Designing a minibinder against the sigma factor SigW

A tyrosine stands out on the ECF RNA polymerase sigma factor SigW from Oscillospiraceae, with side chains from two of the starting minibinder's three helices gathered around its ring. All structures and binding effects here are computed, not measured.

Target sequence: MYVPKTDTQKGITAVDRDDFASRVVAAEPTLYRISKSILKNDSDCADAVQEAIASAYGKLSSLREPGYFKTWLCRILIHECYRLYRTNRNTVSLEEYAFPETAPPQSRDPGLYAAIMALREELRLVIVLHYVEGFQVAEISQMLKIPVGTVKSRLSRARAALRSALEKKEVPAHDA

Starting binder sequence: MSESAKDELREIKSRLRKKSPKDLWDKSFREFEARMKETEENKDSSEEDKMMYRIMKEHREDLYPDYLKMHKRRLSL

Predicted starting complex, target first:
């Protein structure tokens, strides 16, 4: 079952430096979309992505299985995002719970994206990871360190919240 | 952050500048379409999953409207 194909010996790492850069470039849309699910300002998102890339590069030799690269990289990113998220919230932690979400920036006909961004963070993250980024429920469970059943439950709640928000959007934009 | 990590970040940003943001977005979206098709063809898939993918397909350009506009941010550090 193992085909050592000299692979592990020949390839000092499962993913070499050039391959790392190529894989990160290919994953860039995923990295930014995940960061936006947790951090809302562009500066923090860019910082988290850059730190995650640097951290992953420094740990590259520890990645044993190339097929795990994207999940592994995104786990590192999510960790960095939550570090920044908690730091930003420490400034006004009491105010956070009193005002769970500020008004969404969508002023025109609000669509699906605005509804997703208005979700509570934990619901938004699982719906983005699954439907937008294509991670399977088992992968999401590993990335977030929560049971598969919890992932499924959060997805169900997120879908219900989205449907409710979109049905309430029967605003008569066409009457004006 | 080490100098070699900074060099690697610089290399990655250089490669990203050569990519069309729309091309990157379109490639990632094709995975959506494949998953949606698989979900629609799977009898065990919930109606809510099928509805969600249909909505996302109809609103794909609404999803992450800043992605194409934010290419400068992705390239700045």
């Amino acid at each position: 079952m193992y085909v050592p194909k000299t692979d592990t010996q020949k390839g000092i790492t499962a993913v070499d430096r050039d391959d790392f850069a190529s894989r990160v470039v290919a994953a860039e849309p995923t990295l930014y979309r995940i960061s936006k699910s947790i951090l809302k300002n562009d500066s923090d998102c860019a910082d988290a992505v850059q730190e995650a890339i640097a951290s992953a590069y420094g740990k590259l030799s520890s990645l044993r299985e190339p097929g795990y690269f994207k999940t592994w990289l995104c786990r590192i990113l999510i960790h960095e995002c939550y570090r920044l998220y908690r730091t930003n919230r420490n400034t006004v932690s009491l105010e956070e719970y009193a005002f769970p979400e500020t008004a969404p920036p969508q002023s025109r006909d609000p669509g699906l994206y605005a509804a997703i961004m208005a979700l509570r963070e934990e619901l938004r993250l699982v719906i983005v990871l699954h439907y937008v980024e294509g991670f399977q429920v088992a992968e999401i469970s590993q990335m977030l360190k929560i049971p598969v059943g919890t992932v499924k439950s959060r997805l169900s709640r997120a879908r219900a919240a989205l449907r409710s928000a979109l049905e309430k959007k029967e605003v008569p934009a066409h009457d004006a | 952050m080490s100098e070699s990590a900074k060099d690697e970040l610089r290399e990655i940003k250089s490669r990203l500048r050569k990519k069309s943001p729309k091309d990157l977005w379109d490639k990632s979206f094709r995975e959506f379409e494949a998953r949606m098709k698989e979900t629609e063809e799977n009898k065990d898939s919930s109606e809510e999953d099928k509805m969600m993918y249909r909505i996302m397909k109809e609103h794909r350009e609404d999803l992450y409207p800043d992605y194409l506009k934010m290419h400068k941010r992705r390239l700045s550090l």

That tyrosine is target Y131. Each candidate is made from, and compared with, the parent sequence, meaning the best design so far.

1. What does L9F/E48H do, given that binder L9 rests on target Q50 and I53, and binder E48 on target R159? Result: The pair is predicted to be neutral and is not kept. Both new rings meet the same partners, so their bulk seems to add little.

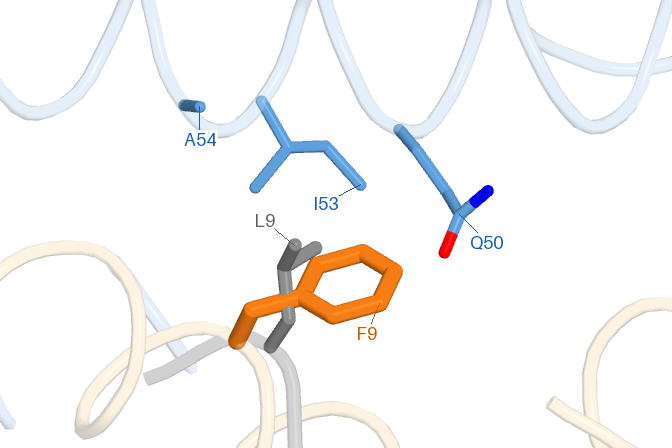
L9F beside target Q50, I53 and A54, with the old side chain gray, the new one orange and target residues blue. These views use one predicted model apiece and draw its polar contacts as dashes; the text counts only contacts that most of the models share.

2. How does E8M/P65A fare? Binder E8 lies against target R17, F20 and Y57, forming a salt bridge with the arginine, while binder P65 has no steady contact. Result: This candidate is expected to be a stronger binder and becomes the parent sequence. Binder M8 loses the bridge but keeps those neighbors and adds target A21. Methionine plausibly suits this largely nonpolar patch better than a carboxylate, though alanine could also help by regularizing helix 3.

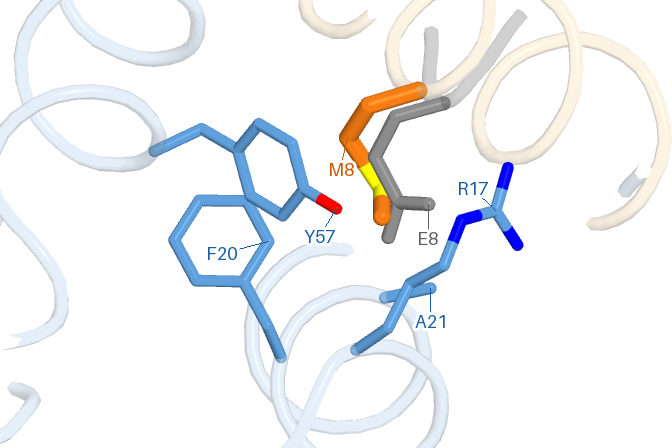
E8M among target R17, F20, A21 and Y57.

3. What follows from A65P/L77M, when binder A65 has no steady partner and binder L77 touches target A46, V49 and Q50? Result: The mutations are predicted to be tolerated, and the parent sequence stands. Neither new residue holds a steady contact. Proline's return at no net cost hints that E8M mattered more in candidate 2, although L77M clouds the comparison.

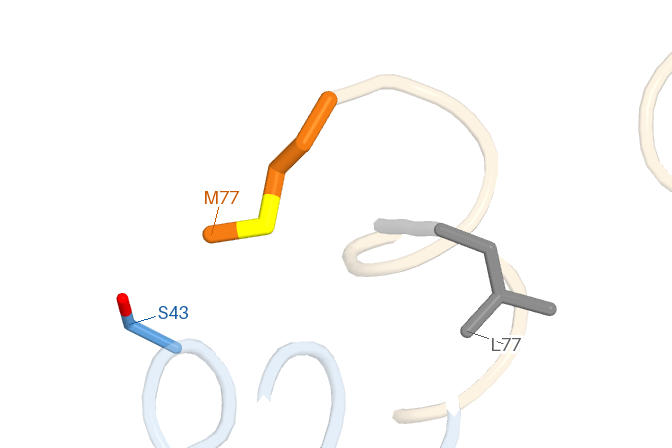
L77M near target S43, with the old binder laid onto the new pose.

4. What about R35Y alone? Binder R35, in helix 2, hydrogen-bonds to the backbone of target V132 and touches target E133 and G134. Result: The mutation is predicted to be harmful and is dropped. The tyrosine meets target H130, G134 and Q136, hydrogen-bonding to the last. The pose shifts, and both the arginine's backbone bond and one from binder Y53 to target Y131 disappear. The new contacts probably fail to repay those losses.

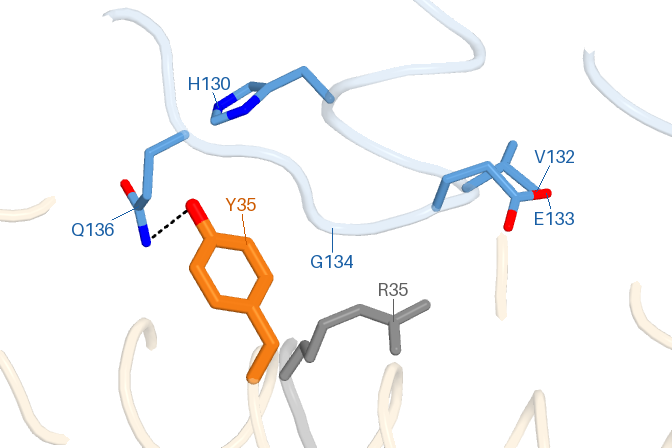
R35Y with target H130, V132, E133, G134 and Q136.

5. How does I12K/R35Y compare, replacing the same arginine along with binder I12, which sits on target A21 and V24? Result: This candidate is expected to be a far weaker binder and is discarded. No reliable pose emerges, so its contacts cannot be read. Because it fares worse than R35Y alone, a likely added burden is lysine's charge against a nonpolar surface.

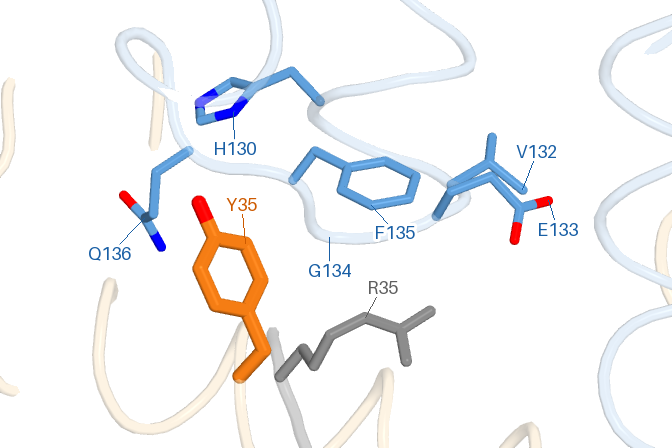
R35Y with target H130 and V132 through Q136.

6. What happens with F32Y/R35Y, which pairs the arginine mutation with one at binder F32, a neighbor of target Y131 and V132? Result: The combination is predicted to be harmless but is not adopted. In a shifted pose, binder Y32 meets target E133 and G134, and binder Y35 meets target G134 and Q136. F32Y apparently offsets the cost of R35Y, perhaps through the rearrangement, which also brings binder F29 against target R33.

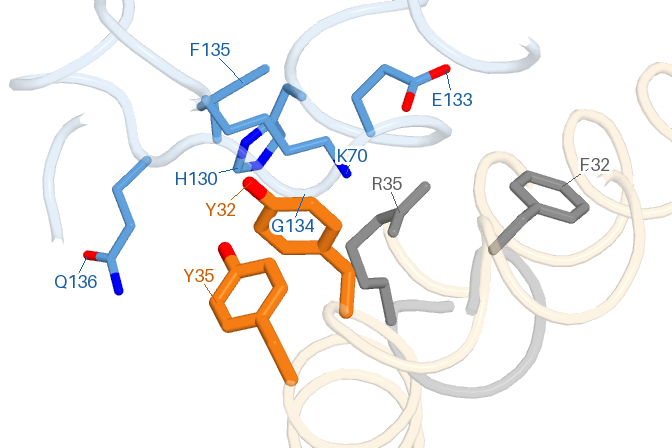
F32Y/R35Y near target K70, H130 and E133 through Q136, with the old binder laid onto the new pose.

7. What is the effect of K13Q/D66G, where binder K13 grazes target Q50 and binder D66 leans on target Y113? Result: The pair is predicted to be beneficial and is carried forward. Binder Q13 and G66 only brush those same partners, while binder Y67 gains target M117. Removing a carboxylate from beside an aromatic ring may help, but neither mutation is tested alone.

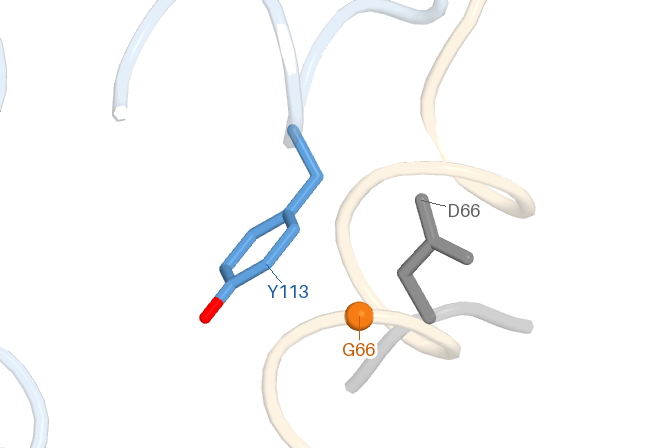
D66G beside target Y113.

8. Where does L24V/R35P lead? Binder L24 skims target V25, E28 and P29, and binder R35 still bonds to the backbone of target V132. Result: These mutations are predicted to be damaging and are left behind. Binder V24 settles on target P29, while binder P35 retains only target G134. Proline cannot donate the hydrogen bond and may distort helix 2, though the valine could share the blame.

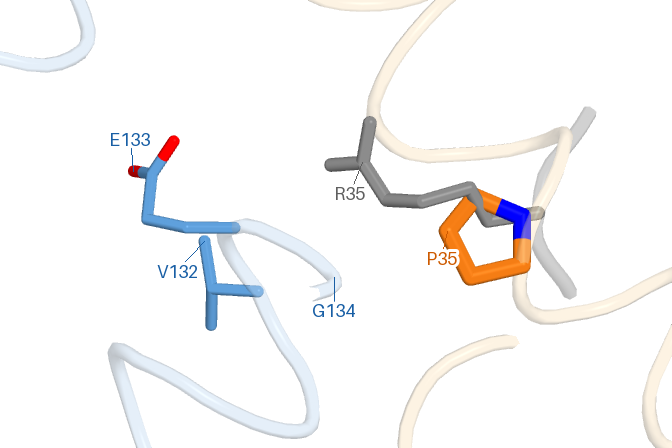
R35P with target V132, E133 and G134.

9. What comes of R74F, given that binder R74 forms a salt bridge with target E28 and touches target Y32? Result: The mutation is predicted to be advantageous and joins the parent sequence. The pose shifts, placing the phenylalanine on target V49, Q50 and I53, and binder F29 on target R33 and V132. Covering this mostly hydrophobic surface, together with the repacking elsewhere, probably outweighs the lost charge pair.

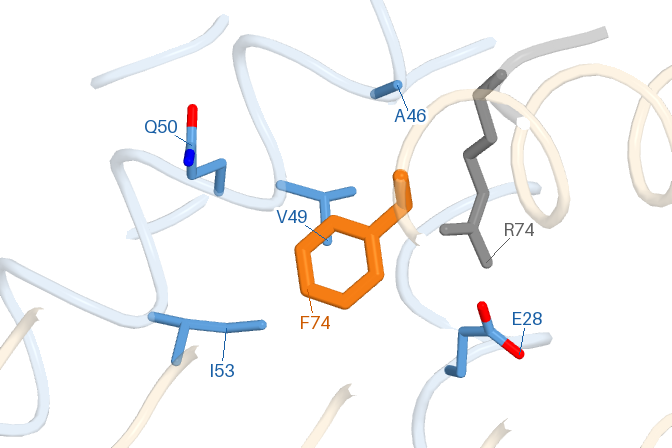
R74F with target E28, A46, V49, Q50 and I53, the old binder laid onto the new pose.

10. How does D49S fare, when binder D49 both touches and hydrogen-bonds to target Y131? Result: Serine is predicted to be tolerated, but the parent sequence keeps aspartate. The shorter side chain has no steady contact, suggesting that this hydrogen bond contributes little overall.

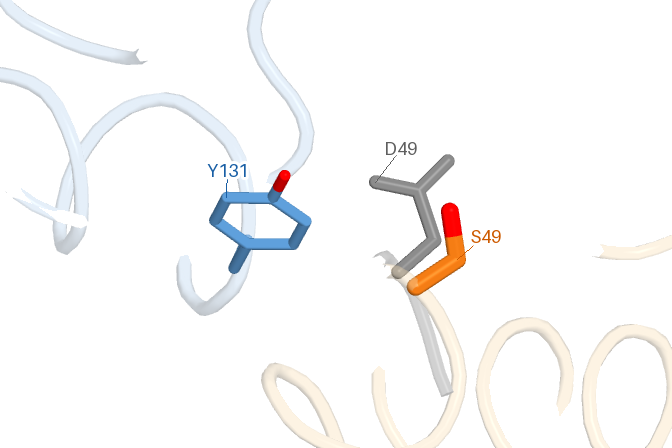
D49S beside target Y131.

11. What does E61D change, with binder E61 just reaching target R108? Result: The predicted effect is neutral, so glutamate stays. Aspartate keeps the charge but has no lasting contact, and so marginal an interaction probably offered little to lose.

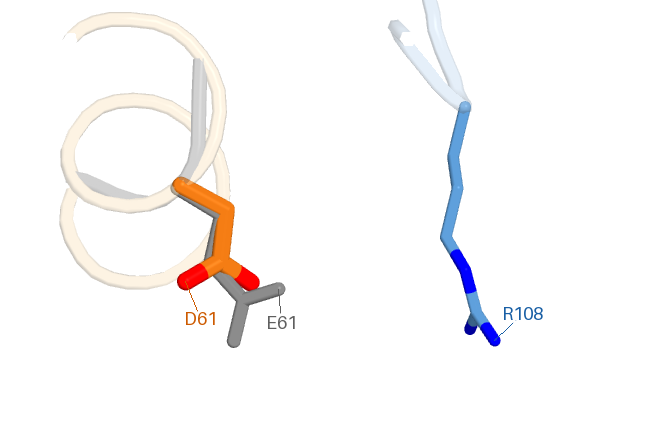
E61D near target R108.

12. What about E48D, which shortens a binder side chain that forms salt bridges with target R159 and R163? Result: This candidate is expected to bind about as well as the parent sequence, which remains. Binder D48 still bridges to target R163 and rests on target R159, so either acid seems to suit this basic patch.

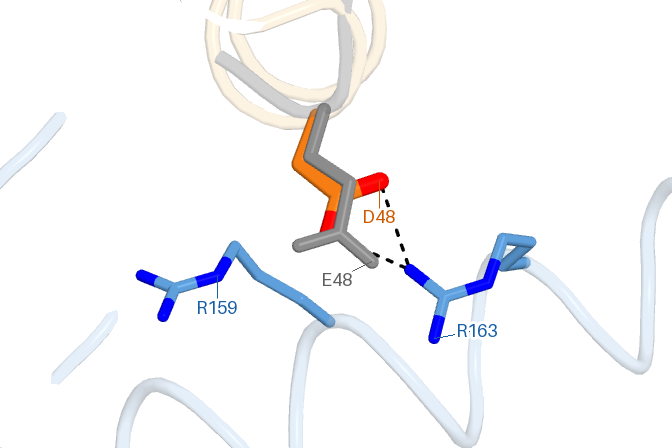
E48D with target R159 and R163.

13. How does R30K/F32M compare, when binder R30 has no steady partner and binder F32 lies on target Y131 and V132? Result: The pair is predicted to be harmless and is not retained. Binder K30 also lacks a partner, and binder M32 keeps only target V132. A flexible nonpolar side chain may be enough here.

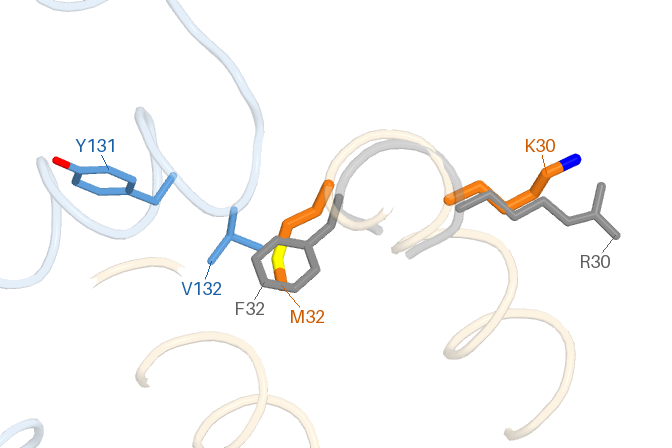
R30K/F32M with target Y131 and V132.

14. What follows from I55L/L77M? Binder I55 nestles against target L112, L162 and L166, and binder L77 now touches target A46 and Q50. Result: Predicted binding is essentially unchanged, and the parent sequence stands. Binder L55 meets the same leucines, while binder M77 adds target D47. Both mutations preserve hydrophobic character, which likely explains the tie.

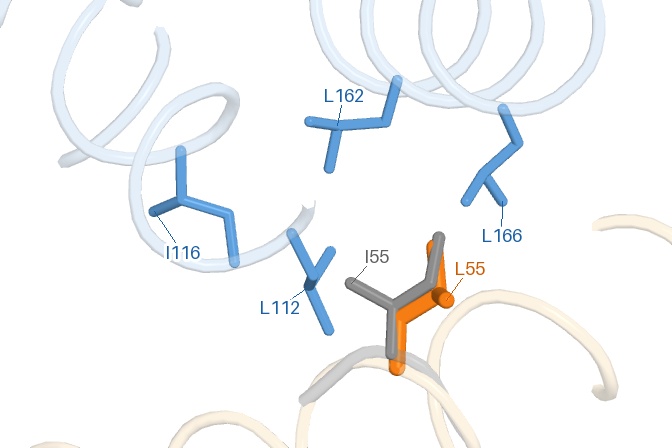
I55L among target L112, I116, L162 and L166.

15. What happens with W25M/E61W, where binder W25 spans target P29, Y32 and R33, and binder E61 grazes target R108? Result: The combination is predicted to be deleterious and is set aside. Binder M25 holds only target P29, binder W61 finds no steady partner, and binder F29 loses target R33 and V132. Losing the broad ring at position 25 is a plausible cause, though the two mutations are not separated.

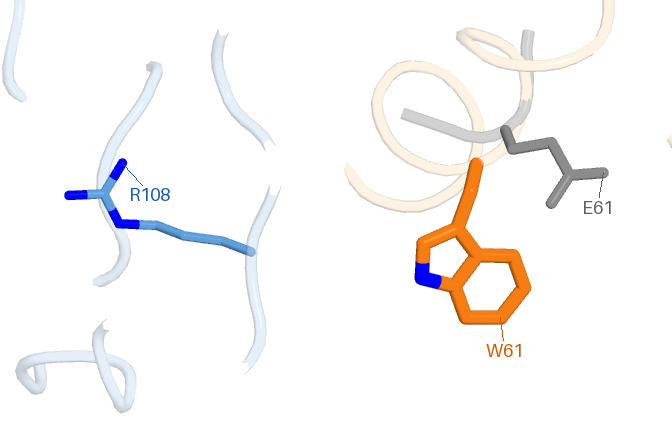
E61W near target R108.

16. What does I12V/M51I do, with binder I12 on target A21 and V24, and binder M51 on target R163 and L166? Result: The pair is predicted to be tolerated but is not taken up. Binder V12 keeps both partners, while binder I51 keeps target R163. Unlike lysine, valine preserves the nonpolar character that position 12 appears to need.

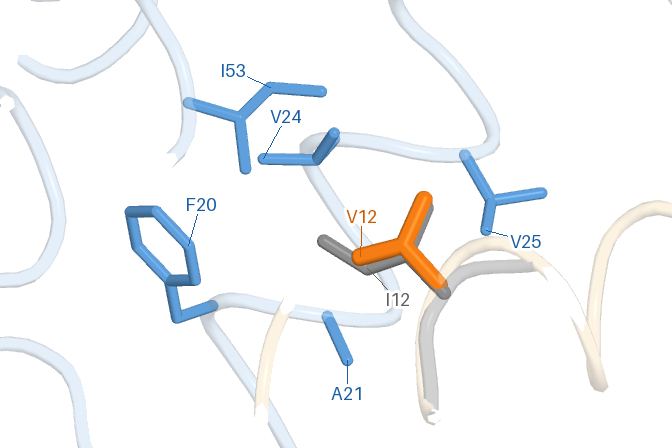
I12V among target F20, A21, V24, V25 and I53.

The best design overall is candidate 9, which carries E8M/K13Q/P65A/D66G/R74F and is expected to be a far stronger binder than the starting design.

Final binder sequence: MSESAKDMLREIQSRLRKKSPKDLWDKSFREFEARMKETEENKDSSEEDKMMYRIMKEHREDLYAGYLKMHKRFLSL

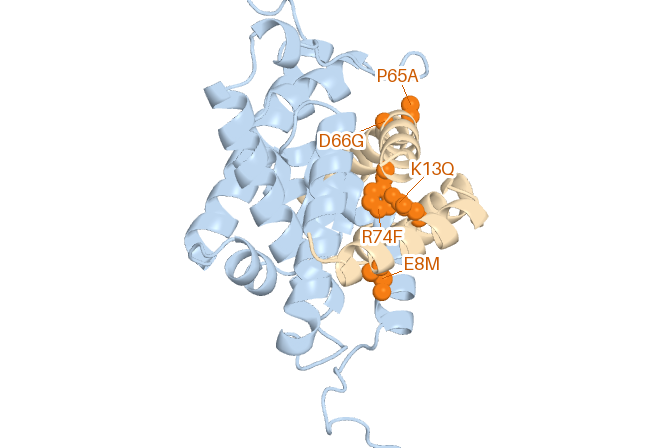
The whole final complex, with the target pale blue, the binder pale orange and side chains that differ from the start as orange spheres.

What does this target want from a binder? The predictions favor nonpolar side chains along its helices: binder M8 and I12 on the patch around target F20, A21 and V24, binder F74 on target V49 and I53, and isoleucine or leucine at binder position 55 against target L112, L162 and L166. Of these, only the phenylalanine's benefit is isolated by a single mutation.

They also favor keeping the broad ring of binder W25 across target P29, Y32 and R33, and keeping binder R35 bonded to the target backbone. Around target Y131, binder F32, M52 and Y53 supply packing, although methionine can stand in at position 32 and the hydrogen bond from binder D49 appears dispensable. Binder positions 48 and 77 accept some variety. The predictions argue against lysine at binder position 12, against replacing binder R35 without a compensating mutation and, more tentatively, against shrinking binder W25.